The target, a cystatin domain-containing protein from Percomorphaceae: MMAVMRRTLLAVLLGILEASSLAVQGHQGRHVHMIPGAPSNVSLNDRRLHQVVLTTAYTYNNQSNDAFLFRPSSVHRAQRQIVKGLRYIIDLDVSRTVCRKRVPIPDLSQCEFQPEGRLHQTFRCHTEVWFIPWTNQTTMQVFYCKDTESDVYSHK

The starting design, an 83-residue minibinder: QNEYEKLEEEYKMYAEEYEQFQEMFNSRQKELEEMKKKSGGSEEEKRELKKYQKNMKNFAEYLKKYKKKLEEMKEKLKMLEQQ

In silico complex, binder last:
Amino acid sequence: MMAVMRRTLLAVLLGILEASSLAVQGHQGRHVHMIPGAPSNVSLNDRRLHQVVLTTAYTYNNQSNDAFLFRPSSVHRAQRQIVKGLRYIIDLDVSRTVCRKRVPIPDLSQCEFQPEGRLHQTFRCHTEVWFIPWTNQTTMQVFYCKDTESDVYSHK
Amino acid sequence: QNEYEKLEEEYKMYAEEYEQFQEMFNSRQKELEEMKKKSGGSEEEKRELKKYQKNMKNFAEYLKKYKKKLEEMKEKLKMLEQQ
């Protein structure tokens, strides 16, 4: 899904740059009651978002008794807020990988996902992570996950 | 050298974030000026304007701290470059 979206976005950027400009112009519909510092959407390609999302997976794995490591498989929504630092509000999926928890690994992001089958497992998580740029301190304020595999494959 | 490259990458990330937040601040400042012109005097509108003003002051303070952090990183990069 993400790879298909990247190809589509690239083709649009290369072929129709003016369309991107028109989308920006359409933002003139404003909210009179908008609060400065309120959460705003974060690009899914944002580098700090990737670091925060990976931190969530490490937290999940530390709490898990599973034999395998989980890592982020998709990000559904990401917002960022300035509240005495940066507060990230993220809805994401974490999915089981082929990397075993008790085997040291250098980089969780390189672990391949379990193939579809009995070992495949995905949890939907909500996290709120507070990061203070000037002290480099990170605190996970909210974190919970639940099983969504039956919901994902039951459509039609 | 490894330290320099890591700090340079971090600096670029902070600088990009600061630019995004500065643009957001400028946009919200314009909205605040519009709210001041339209304030009709209802108690609810007065409360919302005061909240917006307070939040803009807090936002300005965060930008100042963010900028100070960037300046510190830039100075450290210069020191590492001299070695």
């Amino acid at each position: 899904m993400m790879a298909v979206m990247r190809r589509t976005l690239l083709a649009v950027l290369l072929g129709i740059l003016e369309a991107s400009s028109l989308a920006v112009q359409g933002h003139q519909g404003r909210h009179v009651h908008m609060i400065p510092g309120a959460p705003s959407n974060v690009s899914l390609n944002d580098r700090r978002l990737h670091q925060v999302v990976l931190t969530t997976a490490y937290t999940y794995n530390n709490q898990s008794n599973d034999a395998f490591l989980f890592r982020p498989s998709s990000v559904h929504r990401a917002q960022r807020q300035i509240v005495k630092g940066l507060r990230y509000i993220i809805d994401l999926d974490v999915s089981r990988t082929v990397c075993r928890k008790r085997v040291p690994i250098p980089d969780l992001s390189q672990c391949e996902f379990q193939p579809e089958g009995r070992l495949h497992q995905t949890f939907r998580c909500h996290t709120e992570v507070w990061f203070i740029p000037w002290t480099n301190q990170t605190t996970m304020q909210v974190f919970y996950c639940k099983d969504t595999e039956s919901d994902v494959y039951s459509h039609k | 050298q490894n330290e320099y490259e890591k700090l340079e990458e971090e600096y670029k990330m902070y600088a990009e974030e600061y630019e995004q937040f500065q643009e957001m601040f400028n946009s919200r400042q314009k909205e605040l000026e519009e709210m001041k012109k339209k304030s009709g005097g209802s108690e609810e509108e007065k409360r919302e304007l005061k909240k917006y003003q307070k939040n803009m002051k807090n936002f300005a303070e965060y930008l100042k701290k963010y900028k100070k952090k960037l300046e510190e990183m830039k100075e450290k990069l210069k020191m590492l470059e001299q070695q």

The binder lays two helices across the target. Helix 1 runs from the target's D46, R47, R48 and Q51, past R80, I82 and L86 on its strands, to a loop around P36. Helix 2 returns from that loop, over I82, to the target's P133 and W134. Every structure and binding effect described here is computed, and none is measured. Each mutant carries one substitution in the binder and is compared with the parent sequence, meaning the best design so far.

E17Y is predicted to be severely damaging. The binder's E17 lies against the target's R48 and forms a salt bridge with it, despite sitting near the like-charged D46. Tyrosine removes the charge and adds a bulky ring, and the mutant has no reliable docked structure.

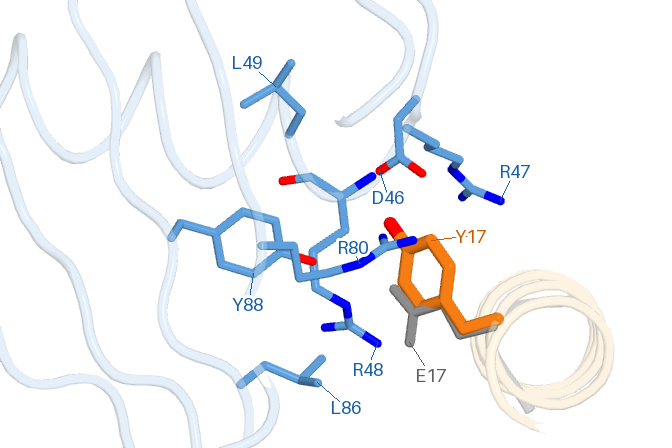
E17Y near the target's D46, R48 and Y88, with the old side chain in gray, the new one in orange and target residues in blue. Throughout, dashed lines are the polar contacts of just the one model drawn; the text goes by what most predictions agree on, which may be fewer bonds.

With E9W, predicted binding is sharply reduced. The binder's E9 only grazes the target's R47, and the tryptophan mutant cannot be placed with confidence. So light a contact hardly explains the loss, though an acid may suit the nearby arginine better than a large ring does.

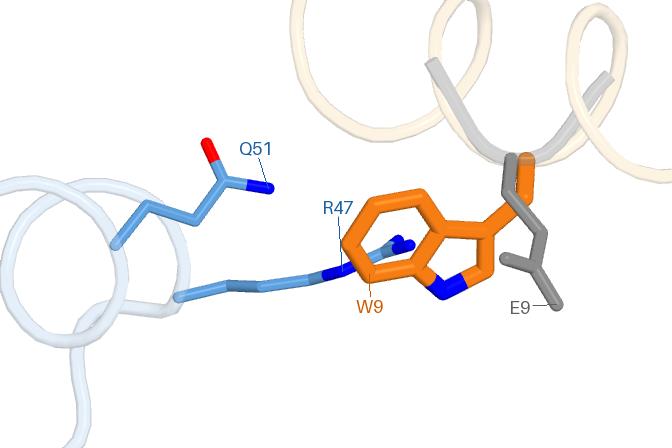
E9W beside the target's R47 and Q51.

E31W is disfavored by the calculation. This helix 1 glutamate makes no consistent contact with the target, yet tryptophan leaves the binding mode uncertain. The contacts offer no explanation, although the ring might crowd the target around H33.

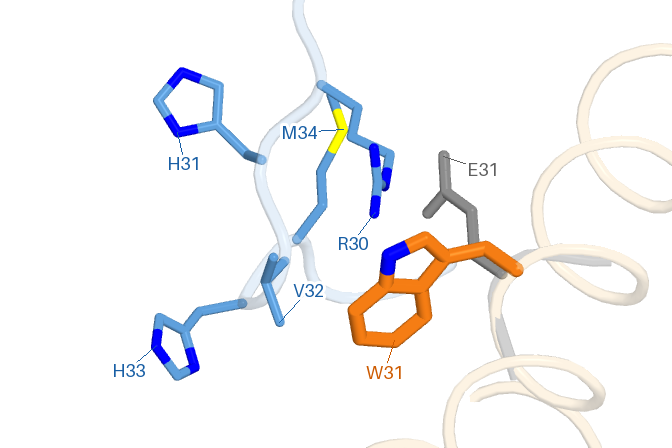
E31W with target residues R30 through M34.

The E17P mutant is predicted to bind far more weakly, and no convincing complex emerges. Proline cannot form the salt bridge to the target's R48. It also lacks the backbone NH that a helix uses for hydrogen bonding, so it may distort helix 1.

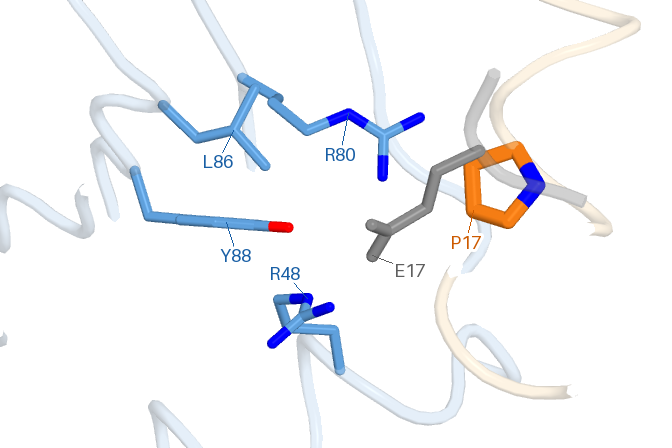
E17P near the target's R48, R80, L86 and Y88.

For M13H, predicted binding is reduced. The binder's M13 rests against the target's R47, R48 and Q51, polar residues whose carbon stems can still support a greasy neighbor. Histidine is more rigid and more polar, which may be why this mutant finds no dependable position.

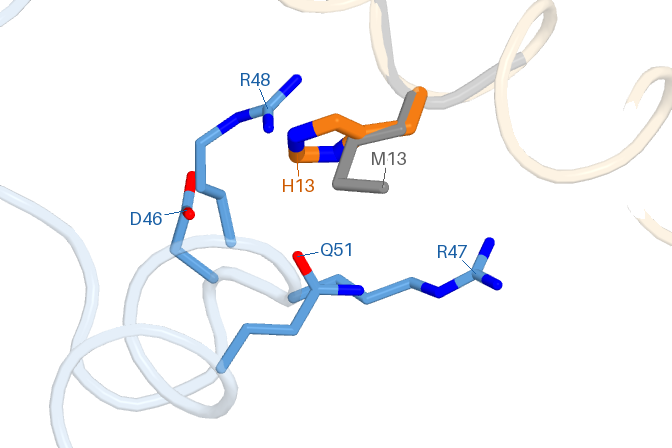
M13H among the target's D46, R47, R48 and Q51.

Y14K is predicted to be damaging. The binder's tyrosine sits against the target's R48, F131 and P133, and with lysine the docking becomes unreliable. A flat ring probably suits this patch better than a flexible chain that brings positive charge close to an arginine.

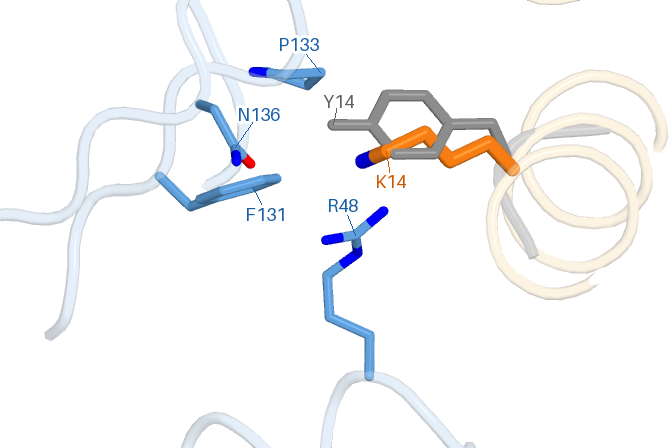
Y14K beside the target's R48, F131, P133 and N136.

M13Q is also predicted to bind more weakly, with no trustworthy placement. Glutamine is about as long as methionine and is flexible too, so the contact with the target's R47, R48 and Q51 seems to need nonpolar character as well as reach.

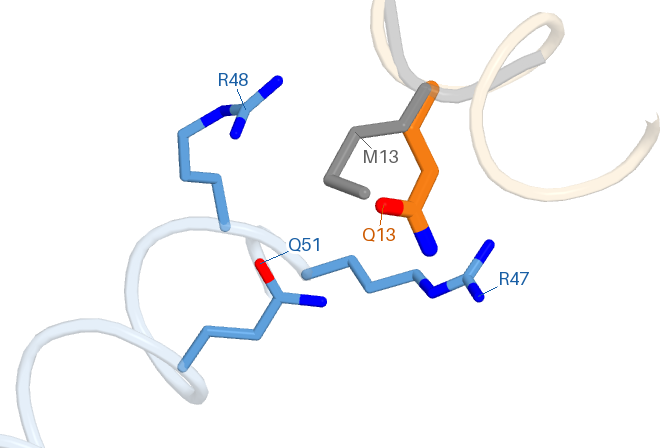
M13Q next to the target's R47, R48 and Q51.

E31G leaves predicted binding essentially unchanged. Neither side chain contacts the target consistently. The binder shifts, gaining hydrogen bonds from its Y14 to the target's N136 and from its R28 to the backbone of the target's P36, but with no net benefit, so E31 stays. The trouble with tryptophan here was probably its bulk, since losing the acid costs little.

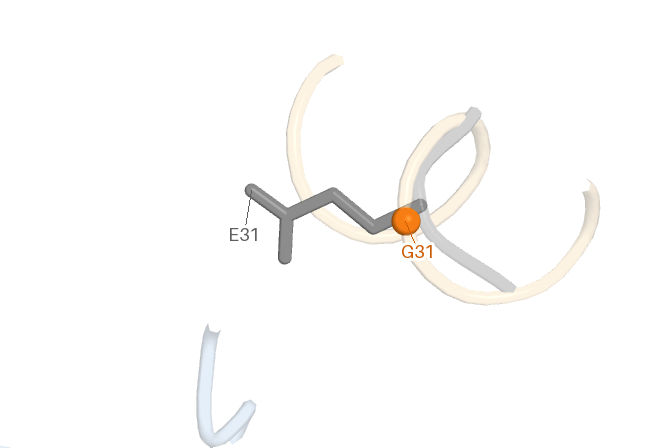
E31G, with no target residue close enough to be drawn.

E17Q is disfavored by the calculation, and its docked position is uncertain. Glutamine keeps nearly the shape of glutamate while dropping the charge, making this the cleanest test of the site. The salt bridge to the target's R48 appears to outweigh any repulsion from D46.

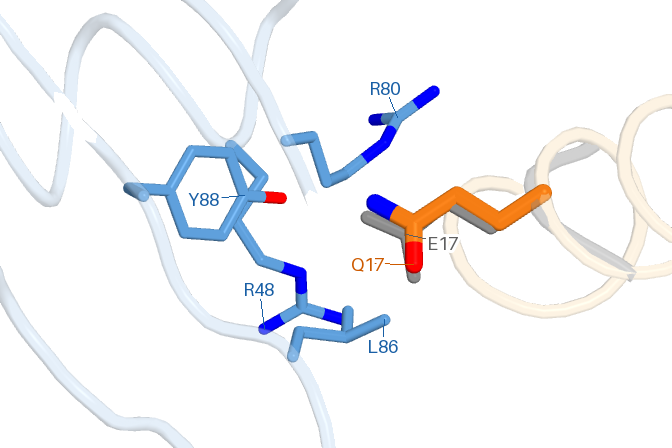
E17Q near the target's R48, R80, L86 and Y88.

With F21I, predicted binding is greatly improved, and this mutant becomes the parent sequence. Phenylalanine touched the target's R80, I82 and L86, whereas isoleucine keeps only the two hydrophobic partners. The binder's Y14 and R28 also gain hydrogen bonds to the target's N136 and P36 backbone. Those same bonds appeared in E31G without benefit, so the likelier cause is a better fit of the smaller, branched side chain against the strands.

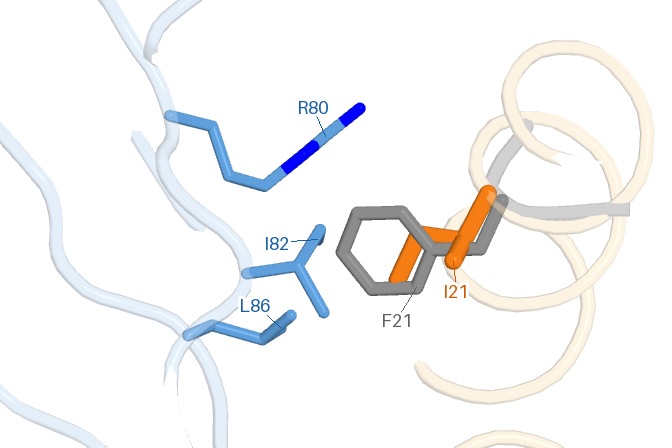
F21I against the target's R80, I82 and L86.

R28K is predicted to be highly damaging. In the new parent sequence, R28 both leans on the target's P36 and donates a hydrogen bond to its backbone. Lysine keeps the positive charge but yields no well-defined complex, suggesting that arginine's reach and flat, hydrogen-bonding tip matter.

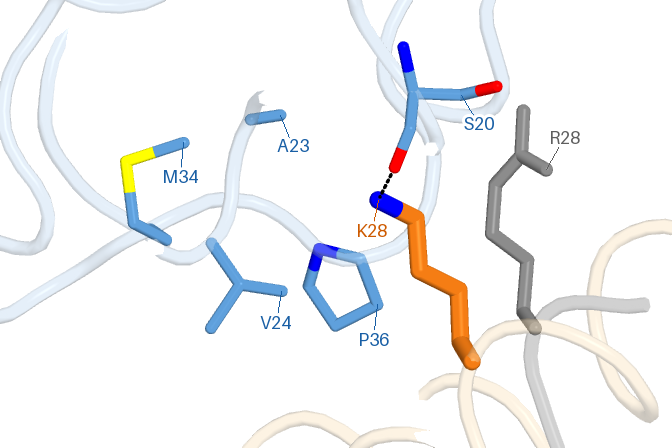
R28K with the target's M34 and P36, along with S20, A23 and V24.

M13F is strongly disfavored by the calculation. The ring still meets the target's R47, R48 and Q51, but the binder moves. Its M24, R28 and Y62 pick up contacts with the target's I82, A38 and G85, respectively. Meanwhile its Y14 loses both R48 and the hydrogen bond to N136, and its E16 loses a salt bridge to R47. Being nonpolar is apparently not enough at position 13, where methionine's slim, flexible shape also seems to count.

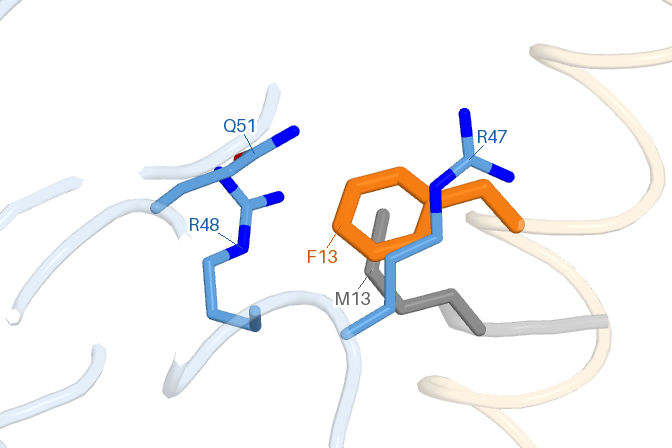
M13F against the target's R47, R48 and Q51.

Q82A is predicted to be tolerated, with no gain, and is not kept. This binder position lies at the end of helix 2, where neither glutamine nor alanine makes a lasting contact with the target.

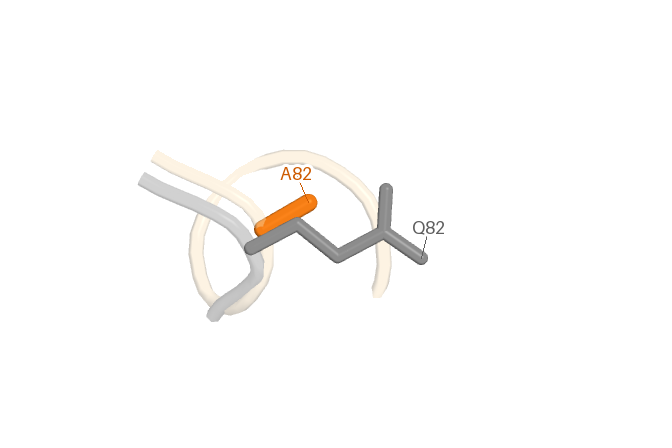
Q82A, with no target residue within drawing distance.

The Y52D mutant is predicted to bind much more weakly. The binder's Y52 covers the target's M34 and P36, and with aspartate no credible binding mode is found. A short, charged side chain is probably a poor partner for these nonpolar residues.

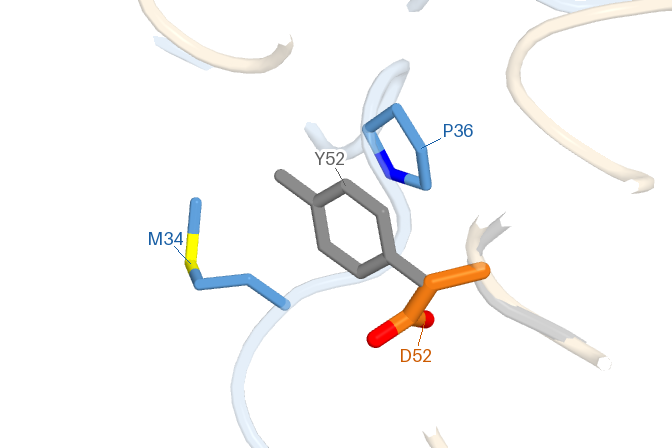
Y52D beside the target's M34 and P36.

For R28I, predicted binding is steeply reduced. Isoleucine touches the target's M34 and P36, but cannot make arginine's hydrogen bond to the backbone. The binder shifts, its Y52 losing the target's M34 and its F59 losing G37. Taken with R28K, this suggests that neither charge nor packing alone replaces arginine.

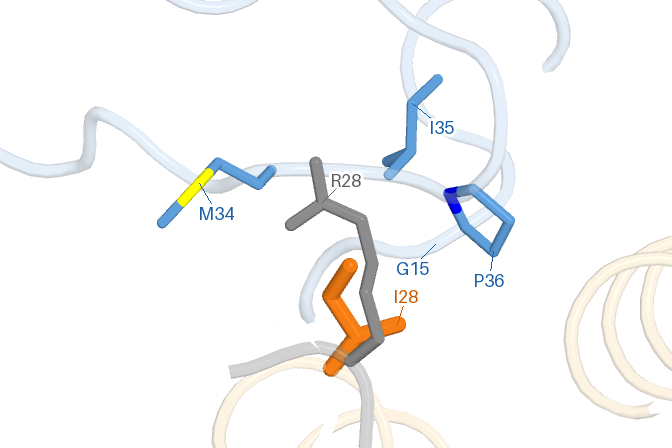
R28I near the target's M34, I35 and P36.

Y62V is predicted to be advantageous, and it joins F21I in the parent sequence. Tyrosine contacted the target's I82, V83, K84 and W134. Valine keeps all but V83, and the binder's M24 now reaches the target's G37. The smaller side chain may let the helices settle more snugly onto the target.

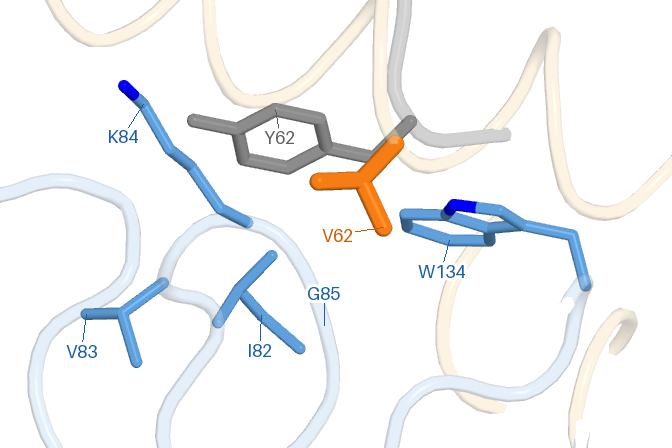
Y62V alongside the target's I82, V83, K84, G85 and W134.

E81A leaves predicted binding about the same, so the glutamate is retained. Like its neighbor Q82, this binder residue has no regular partner on the target before or after the substitution.

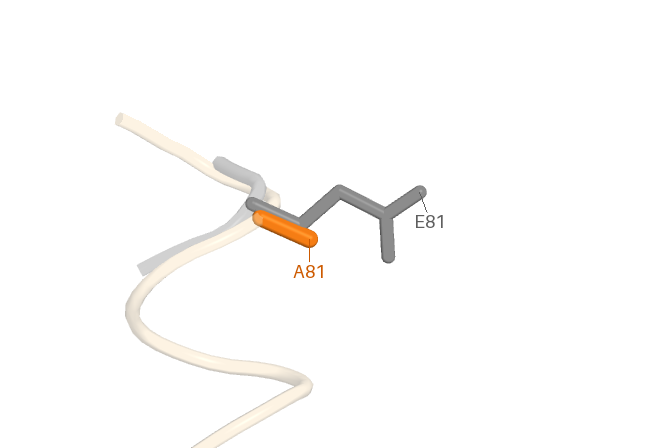
E81A, with no target residue near enough to show.

Y4F is neither favored nor disfavored by the calculation, and is not adopted. It removes a hydroxyl near the start of helix 1, where neither ring engages the target steadily.

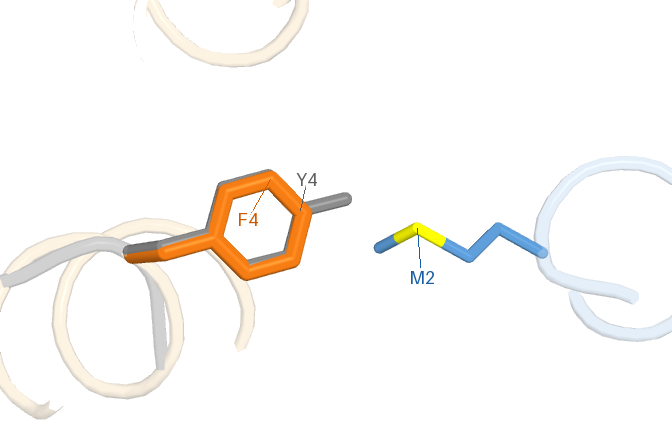
Y4F with the target's M2.

The best design overall carries F21I and Y62V. It has a confidently modelled interface and is predicted to bind far more tightly than the starting design.

Its sequence: QNEYEKLEEEYKMYAEEYEQIQEMFNSRQKELEEMKKKSGGSEEEKRELKKYQKNMKNFAEVLKKYKKKLEEMKEKLKMLEQQ

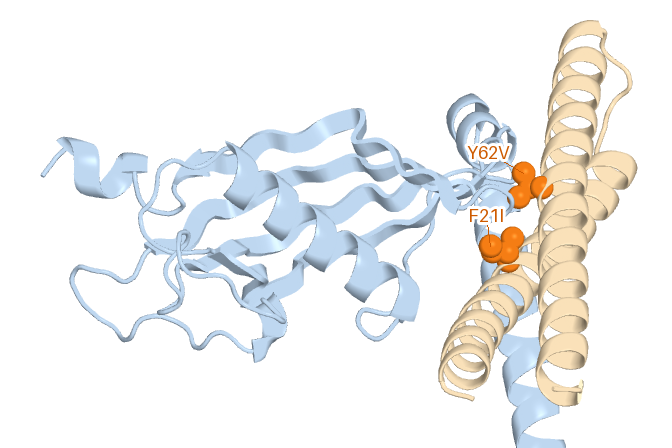
The final complex, with the target in pale blue, the binder in pale orange, and the F21I and Y62V side chains as orange spheres.

Against this target, the predictions favor compact, branched hydrophobic side chains facing the strands. The binder's I21 meets the target's I82 and L86, and its V62 meets I82, K84 and W134. Both do better than the aromatic rings they replace, even though each touches less of the target.

Around the target's R47 and R48, the predictions favor an acid at binder position 17, flexible methionine at 13 and tyrosine at 14. Glutamate is also preferred to tryptophan at 9, and forms a salt bridge with R47 in the final model. At the target's P36 loop, they favor arginine at 28 to bond with the backbone and tyrosine at 52 to cover M34 and P36. The binder's F59 on that loop, Y66 on P133, and K65 and K69 on W134 also contribute contacts, but remain untested.

The calculation disfavors removing the charge at 17, placing polar or aromatic residues at 13, swapping the rings at 14 and 52 for charged groups, replacing R28 with lysine or isoleucine, and adding tryptophan at the edge positions 9 and 31. The substitutions tried near the binder's ends, at 4, 81 and 82, make little predicted difference.